The target is a MerR-family DNA-binding transcriptional regulator from Bacillota, possibly a single domain of it.

Target sequence: MHDTIAQASKKTGISIHTLRYYDREGLLPFIERSANGNRLFNETDYEWITVLQCLKNTGMPLKQIRTYMDWCMQGDATLKKRLALFQAQKNVIEGQLKELENYQRIVEYKINYLKGRINGTEVKSLSRF

The starting binder is a 63-residue helical miniprotein: GYTKEERFNFAFPLMQSLKAMMILKGASPEEIQEHFEKFAVNFFRGDKQDVKEFKAFSKRKDQ

The site combines a nonpolar surface (target P29, F30, W48, V51, M69, C72 and M73) with acidic residues (target E32, D45, E47 and D76). Every structure and outcome here is computed, and none is measured. Mutations are all in the binder, and each mutant is made from the baseline, the best design so far.

## Mutant 1: L18->H + F43->Y

Binder L18 lies against target E47, and binder F43 against target F30 and T44. Predicted binding trails the baseline. Both replacements keep those partners, but binder L14 and M21 lose target V51, and M21 trades target C54 for T50. Added polarity may unsettle the packing.

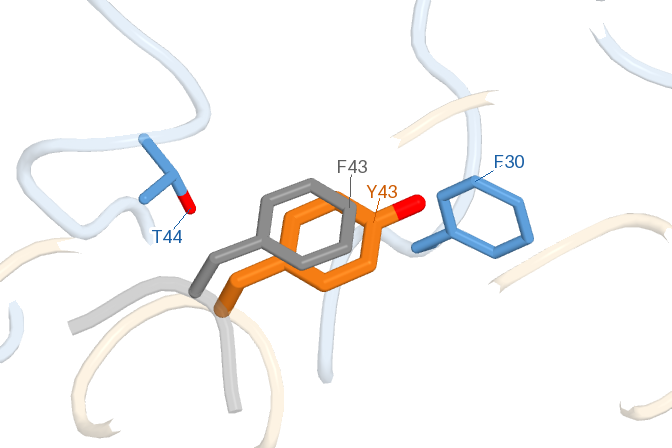
F43->Y beside target F30 and T44, with the old side chain gray, the new one orange and target residues blue. Dashes in these pictures mark polar contacts in a single prediction; some don't hold up in repeat predictions, and the text doesn't count them.

## Mutant 2: F39->Y + R45->M

Binder F39 rests on target T44. Binder R45 forms a salt bridge with target E32 and hydrogen-bonds to target N42 and the F30 backbone. The model gives a worse binder. Y39 shifts to target E47, while M45 only grazes the target. Methionine cannot replace arginine's polar network, which probably contributes to the loss.

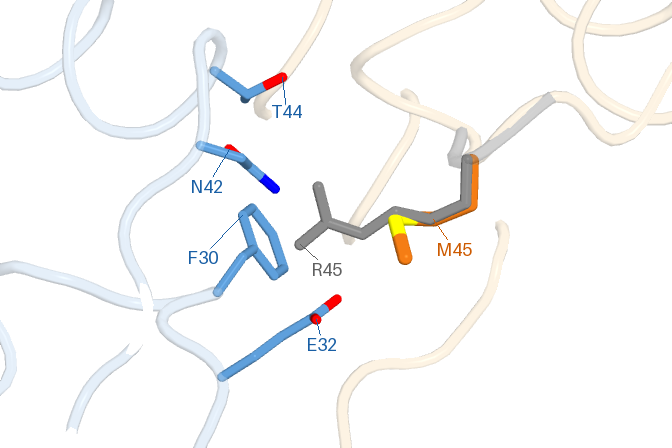
R45->M with target F30, E32, N42 and T44.

## Mutant 3: N42->H + K61->S

Binder N42 skims target N42, E43 and T44, and binder K61 pairs with target D76. These mutations are predicted to hinder binding. H42 stays peripheral, S61 makes no lasting contact, and binder R45 loses its bond to the target F30 backbone. The missing charge pair is a plausible cause.

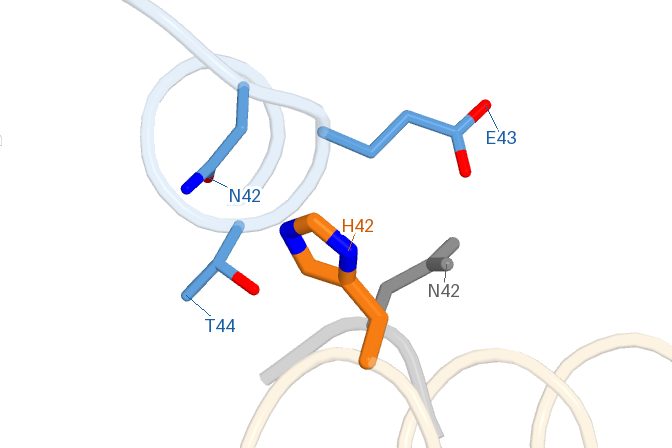
N42->H near target N42, E43 and T44.

## Mutant 4: Y2->I + D47->N

Binder Y2 covers target P29, F30 and M73, while binder D47 has no stable partner. Against the baseline, the computed result is about equivalent. I2 keeps target P29 and F30 but loses M73, and N47 stays clear, so a ring seems dispensable at position 2.

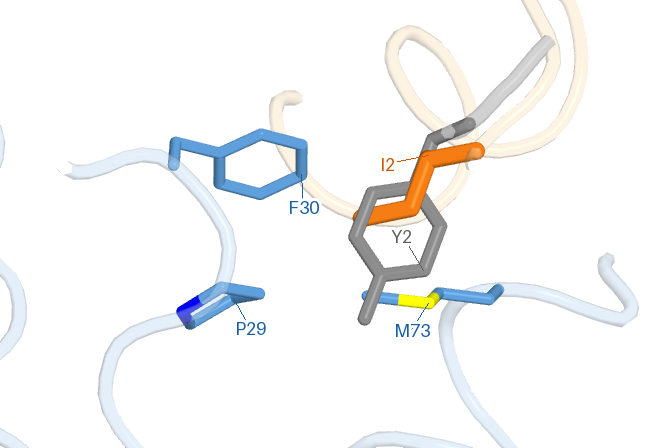
Y2->I with target P29, F30 and M73.

## Mutant 5: E6->H + F39->Q

Binder E6 leans on target M73, and binder F39 on target T44. The pair appears detrimental to predicted binding. H6 keeps its partner, Q39 leaves target T44 to hydrogen-bond with E47, and binder R45 again loses its backbone bond. A new hydrogen bond may not repay the lost packing.

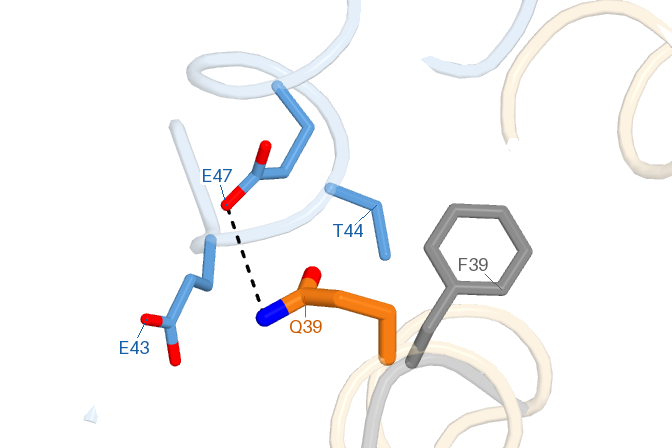
F39->Q among target E43, T44 and E47.

## Mutant 6: Y2->F + N9->Y

Binder Y2 touches target P29, F30 and M73. Binder N9 sits against target M73 and G75, hydrogen-bonding to the M73 backbone. Predicted binding falls far below the baseline. F2 keeps its contacts, while Y9 adds target Q74 but loses the hydrogen bond. Since position 2 tolerated isoleucine, I suspect position 9.

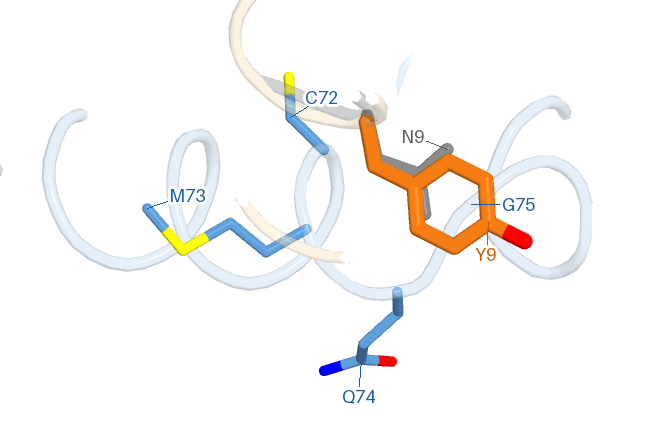
N9->Y beside target C72, M73, Q74 and G75.

## Mutant 7: E6->Q + L18->Y

Binder E6 contacts target M73, and binder L18 target E47. The model shows essentially no change in binding. Q6 keeps its partner and Y18 extends to target T50, while binder L14 loses target V51. The gains and losses may cancel.

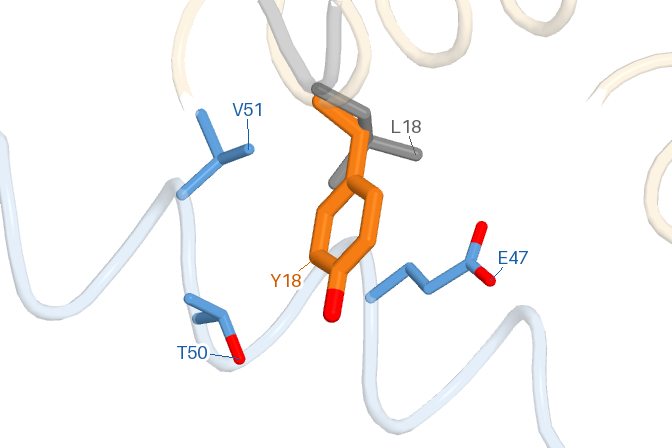
L18->Y with target E47, T50 and V51.

## Mutant 8: M21->L + N42->D

Binder M21 meets target V51 and C54, and binder N42 brushes target N42, E43 and T44. The combination is predicted to be roughly neutral. L21 retains only target C54 and D42 stays marginal, suggesting that position 21's contact with target V51 matters little.

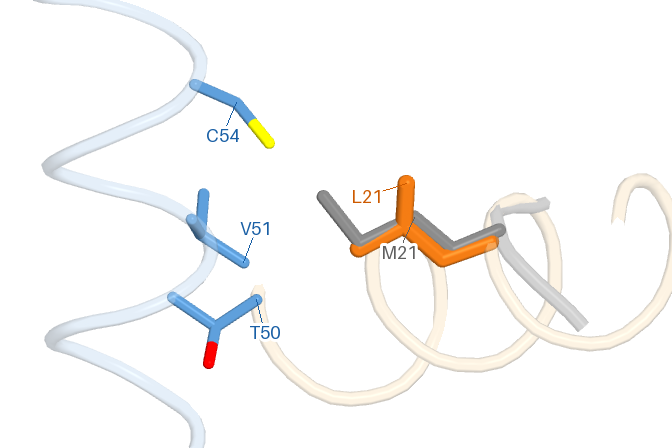
M21->L near target T50, V51 and C54.

## Mutant 9: E6->Q + L14->F

Binder E6 lies on target M73, and binder L14 on target W48 and V51. The computed result is better, and this mutant becomes the baseline. Q6 keeps its contact, F14 adds target E47, and binder R45 gains a salt bridge to target D45. The larger ring probably fills the surface beside target W48 more completely, though neither mutation is tested alone.

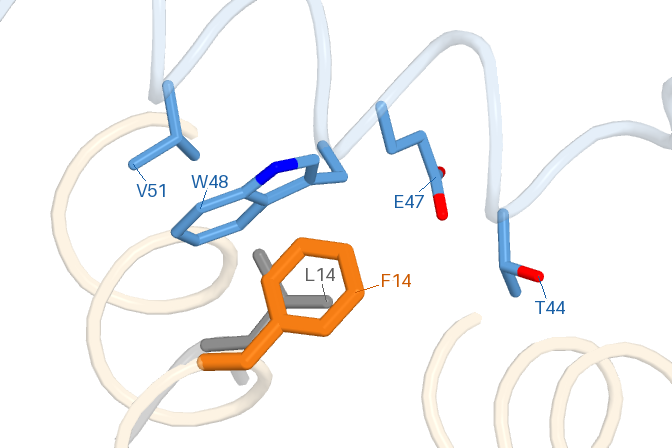
L14->F with target T44, E47, W48 and V51.

## Mutant 10: Q6->V + N9->F

Binder Q6 and N9 both contact target M73, with N9 bonded to its backbone. The pair appears severely detrimental to predicted binding. The model cannot place this binder reliably, so its contacts are unknown. Another ring replacing the asparagine echoes mutant 6, though valine may share the blame.

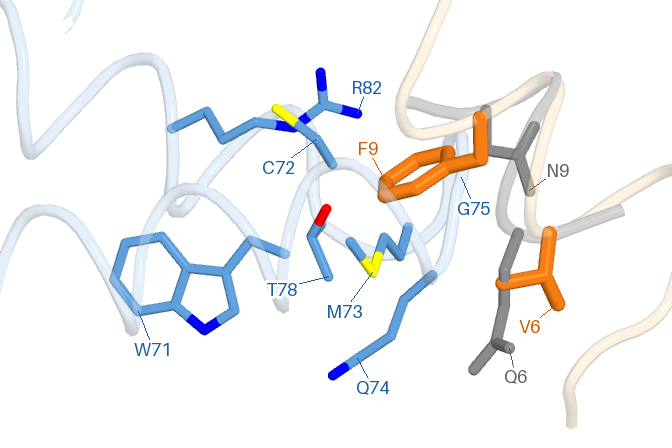
N9->F + Q6->V laid onto the earlier design's pose, near target residues including C72, M73, Q74 and G75.

## Mutant 11: P13->A + M15->F

Binder P13 sits against target C72, while binder M15 has no persistent target contact. Predicted binding surpasses the baseline, and both mutations are carried forward. A13 still meets target C72 and F15 stays off the interface, so contacts do not explain the gain. Removing a proline may regularize the first helix, or F15 may improve the binder's own packing.

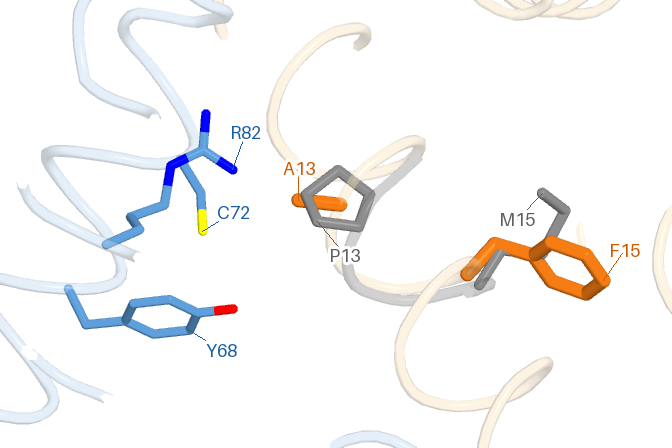
P13->A + M15->F, with target Y68, C72 and R82.

## Mutant 12: Q6->Y + R7->Q

Binder Q6 rests on target M73, and binder R7 on target F30. The model gives a much worse binder. Both replacements keep their partners, leaving the cause unclear. Arginine may cover the phenyl ring better than glutamine, or tyrosine may fit poorly at position 6.

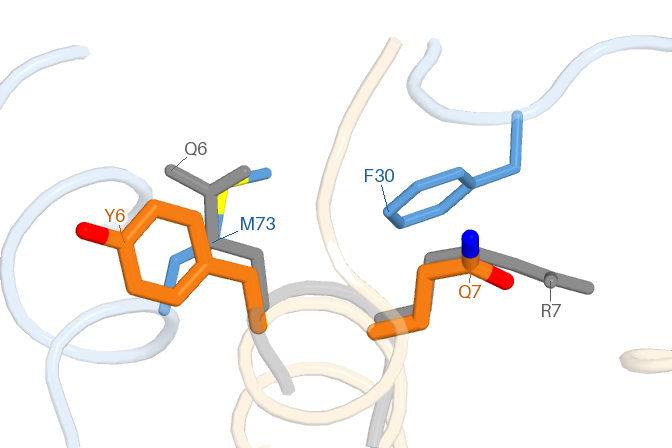
Q6->Y + R7->Q beside target F30 and M73.

## Mutant 13: E5->L + D47->N

Binder E5 only brushes target M73, and binder D47 is off the interface. The pair is predicted to be about neutral for binding. L5 and N47 remain just as remote, so removing these charges probably changes little that the target senses.

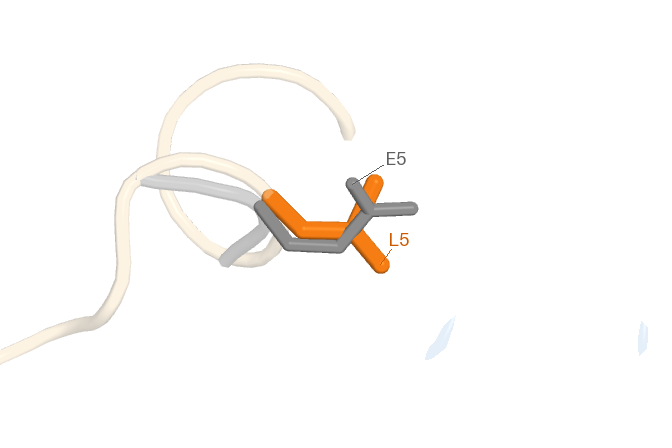
E5->L, with no target residue close enough to draw.

## Mutant 14: E5->L + D62->N

Binder E5 again starts at the fringe of target M73, and binder D62 has no regular partner. The computed result roughly matches the baseline. Neither replacement gains a contact, consistent with both lying outside the working interface.

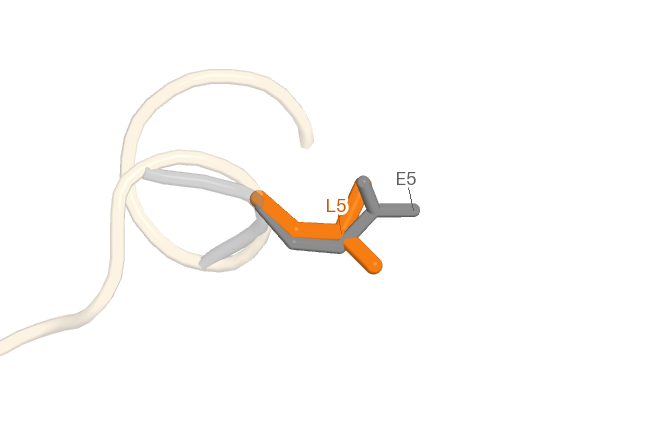
E5->L in this mutant, with no target residue within drawing range.

## Mutant 15: A13->L + L18->M

Binder A13 faces target C72, and binder L18 target E47. These mutations appear strongly detrimental to predicted binding. Both partners remain, but binder F14 loses target T44. Position 18 accepted a bulky tyrosine, so my guess is that leucine at 13 wedges the helix away from the target.

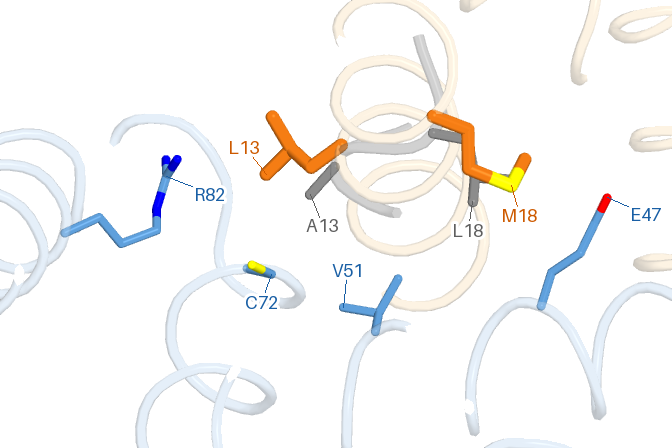
A13->L + L18->M with target E47, V51, C72 and R82.

## Mutant 16: N9->Q + F10->H

Binder N9 bonds to the target M73 backbone, and binder F10 nestles among target P29, F30, W48, M69 and M73. Predicted binding drops far behind the baseline, and no trustworthy binding geometry emerges. Glutamine may be too long for the hydrogen bond, and histidine too polar for that pocket.

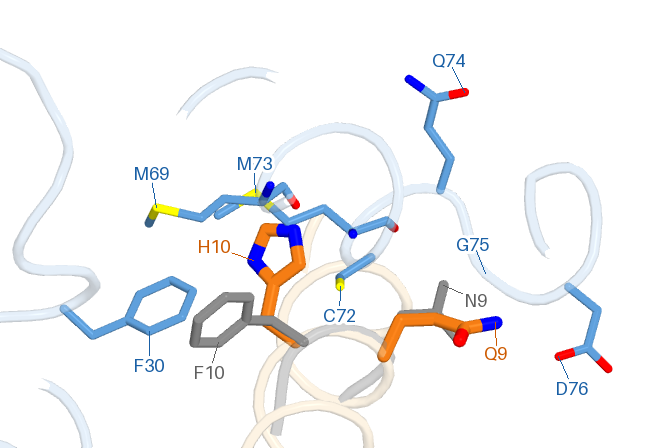
F10->H + N9->Q laid onto the earlier design's pose, near target residues including F30, M69, M73 and G75.

## Mutant 17: F14->Q + K61->R

In the current baseline, binder F14 spans target T44, E47 and W48, and binder K61 pairs with target D76. The model gives a worse binder. Q14 keeps target W48 and hydrogen-bonds to the T44 backbone, but loses E47, while binder N42 loses target T44. R61 preserves the salt bridge, so the missing ring is the likelier cause.

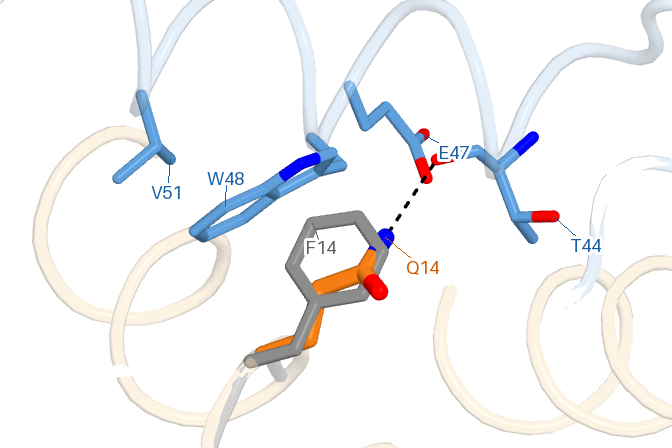
F14->Q with target T44, E47, W48 and V51.

## Mutant 18: F14->I + K61->E

The same residues change: binder F14, on target T44, E47 and W48, and binder K61, paired with target D76. The pair is predicted to hinder binding greatly. I14 reaches only target W48, and E61 puts a negative charge beside target D76. Reduced packing and repulsion probably compound each other.

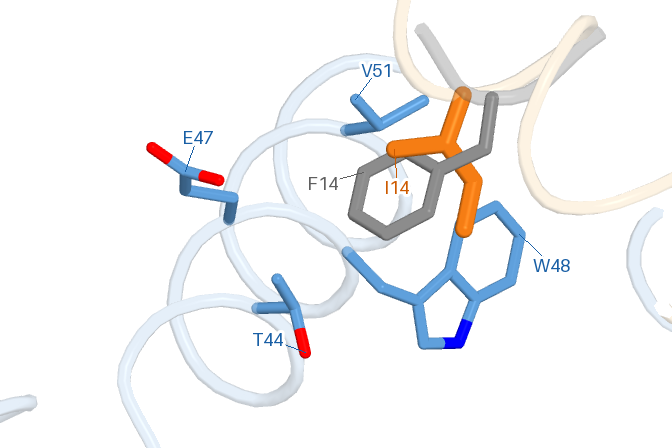
F14->I with target T44, E47, W48 and V51.

## What this target wants

The best design is mutant 11, carrying E6->Q + P13->A + L14->F + M15->F. It is predicted to bind far better than the start, with a confidently modelled interface.

Final sequence: GYTKEQRFNFAFAFFQSLKAMMILKGASPEEIQEHFEKFAVNFFRGDKQDVKEFKAFSKRKDQ

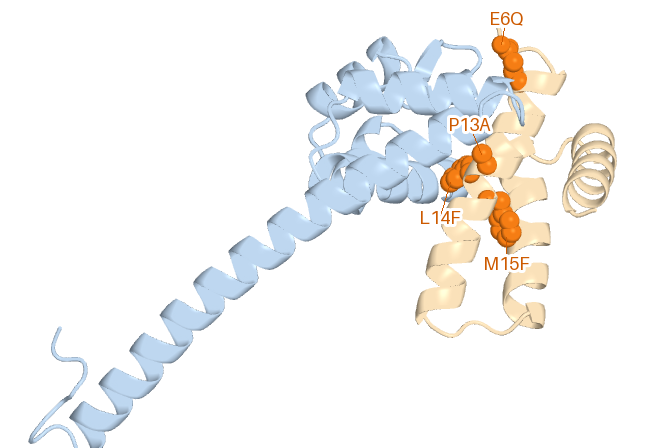
The final complex, target pale blue and binder pale orange, with side chains that differ from the start as orange spheres.

Because mutations come in pairs, these preferences are inferences. Along the binder's first helix, the predictions favor asparagine at 9 to bond with the target M73 backbone, phenylalanine at 10 in the nonpolar pocket, a small residue at 13 against target C72, and phenylalanine at 14 beside target W48. They also favor keeping binder Q6, R7 and F15, for less clear reasons.

Around that core, they favor phenylalanines at 39 and 43 against target T44, arginine at 45 for target E32 and D45, and a positive charge at 61 for target D76. Binder H35 hydrogen-bonds to target E47 but is untested. Binder positions 2, 5, 21, 47 and 62 tolerate some change.

The predictions argue against enlarging binder residues 9 or 13, putting polar side chains at 10 or 14, giving up the ring at 14, and removing or reversing the positive charges that face the target's acidic residues.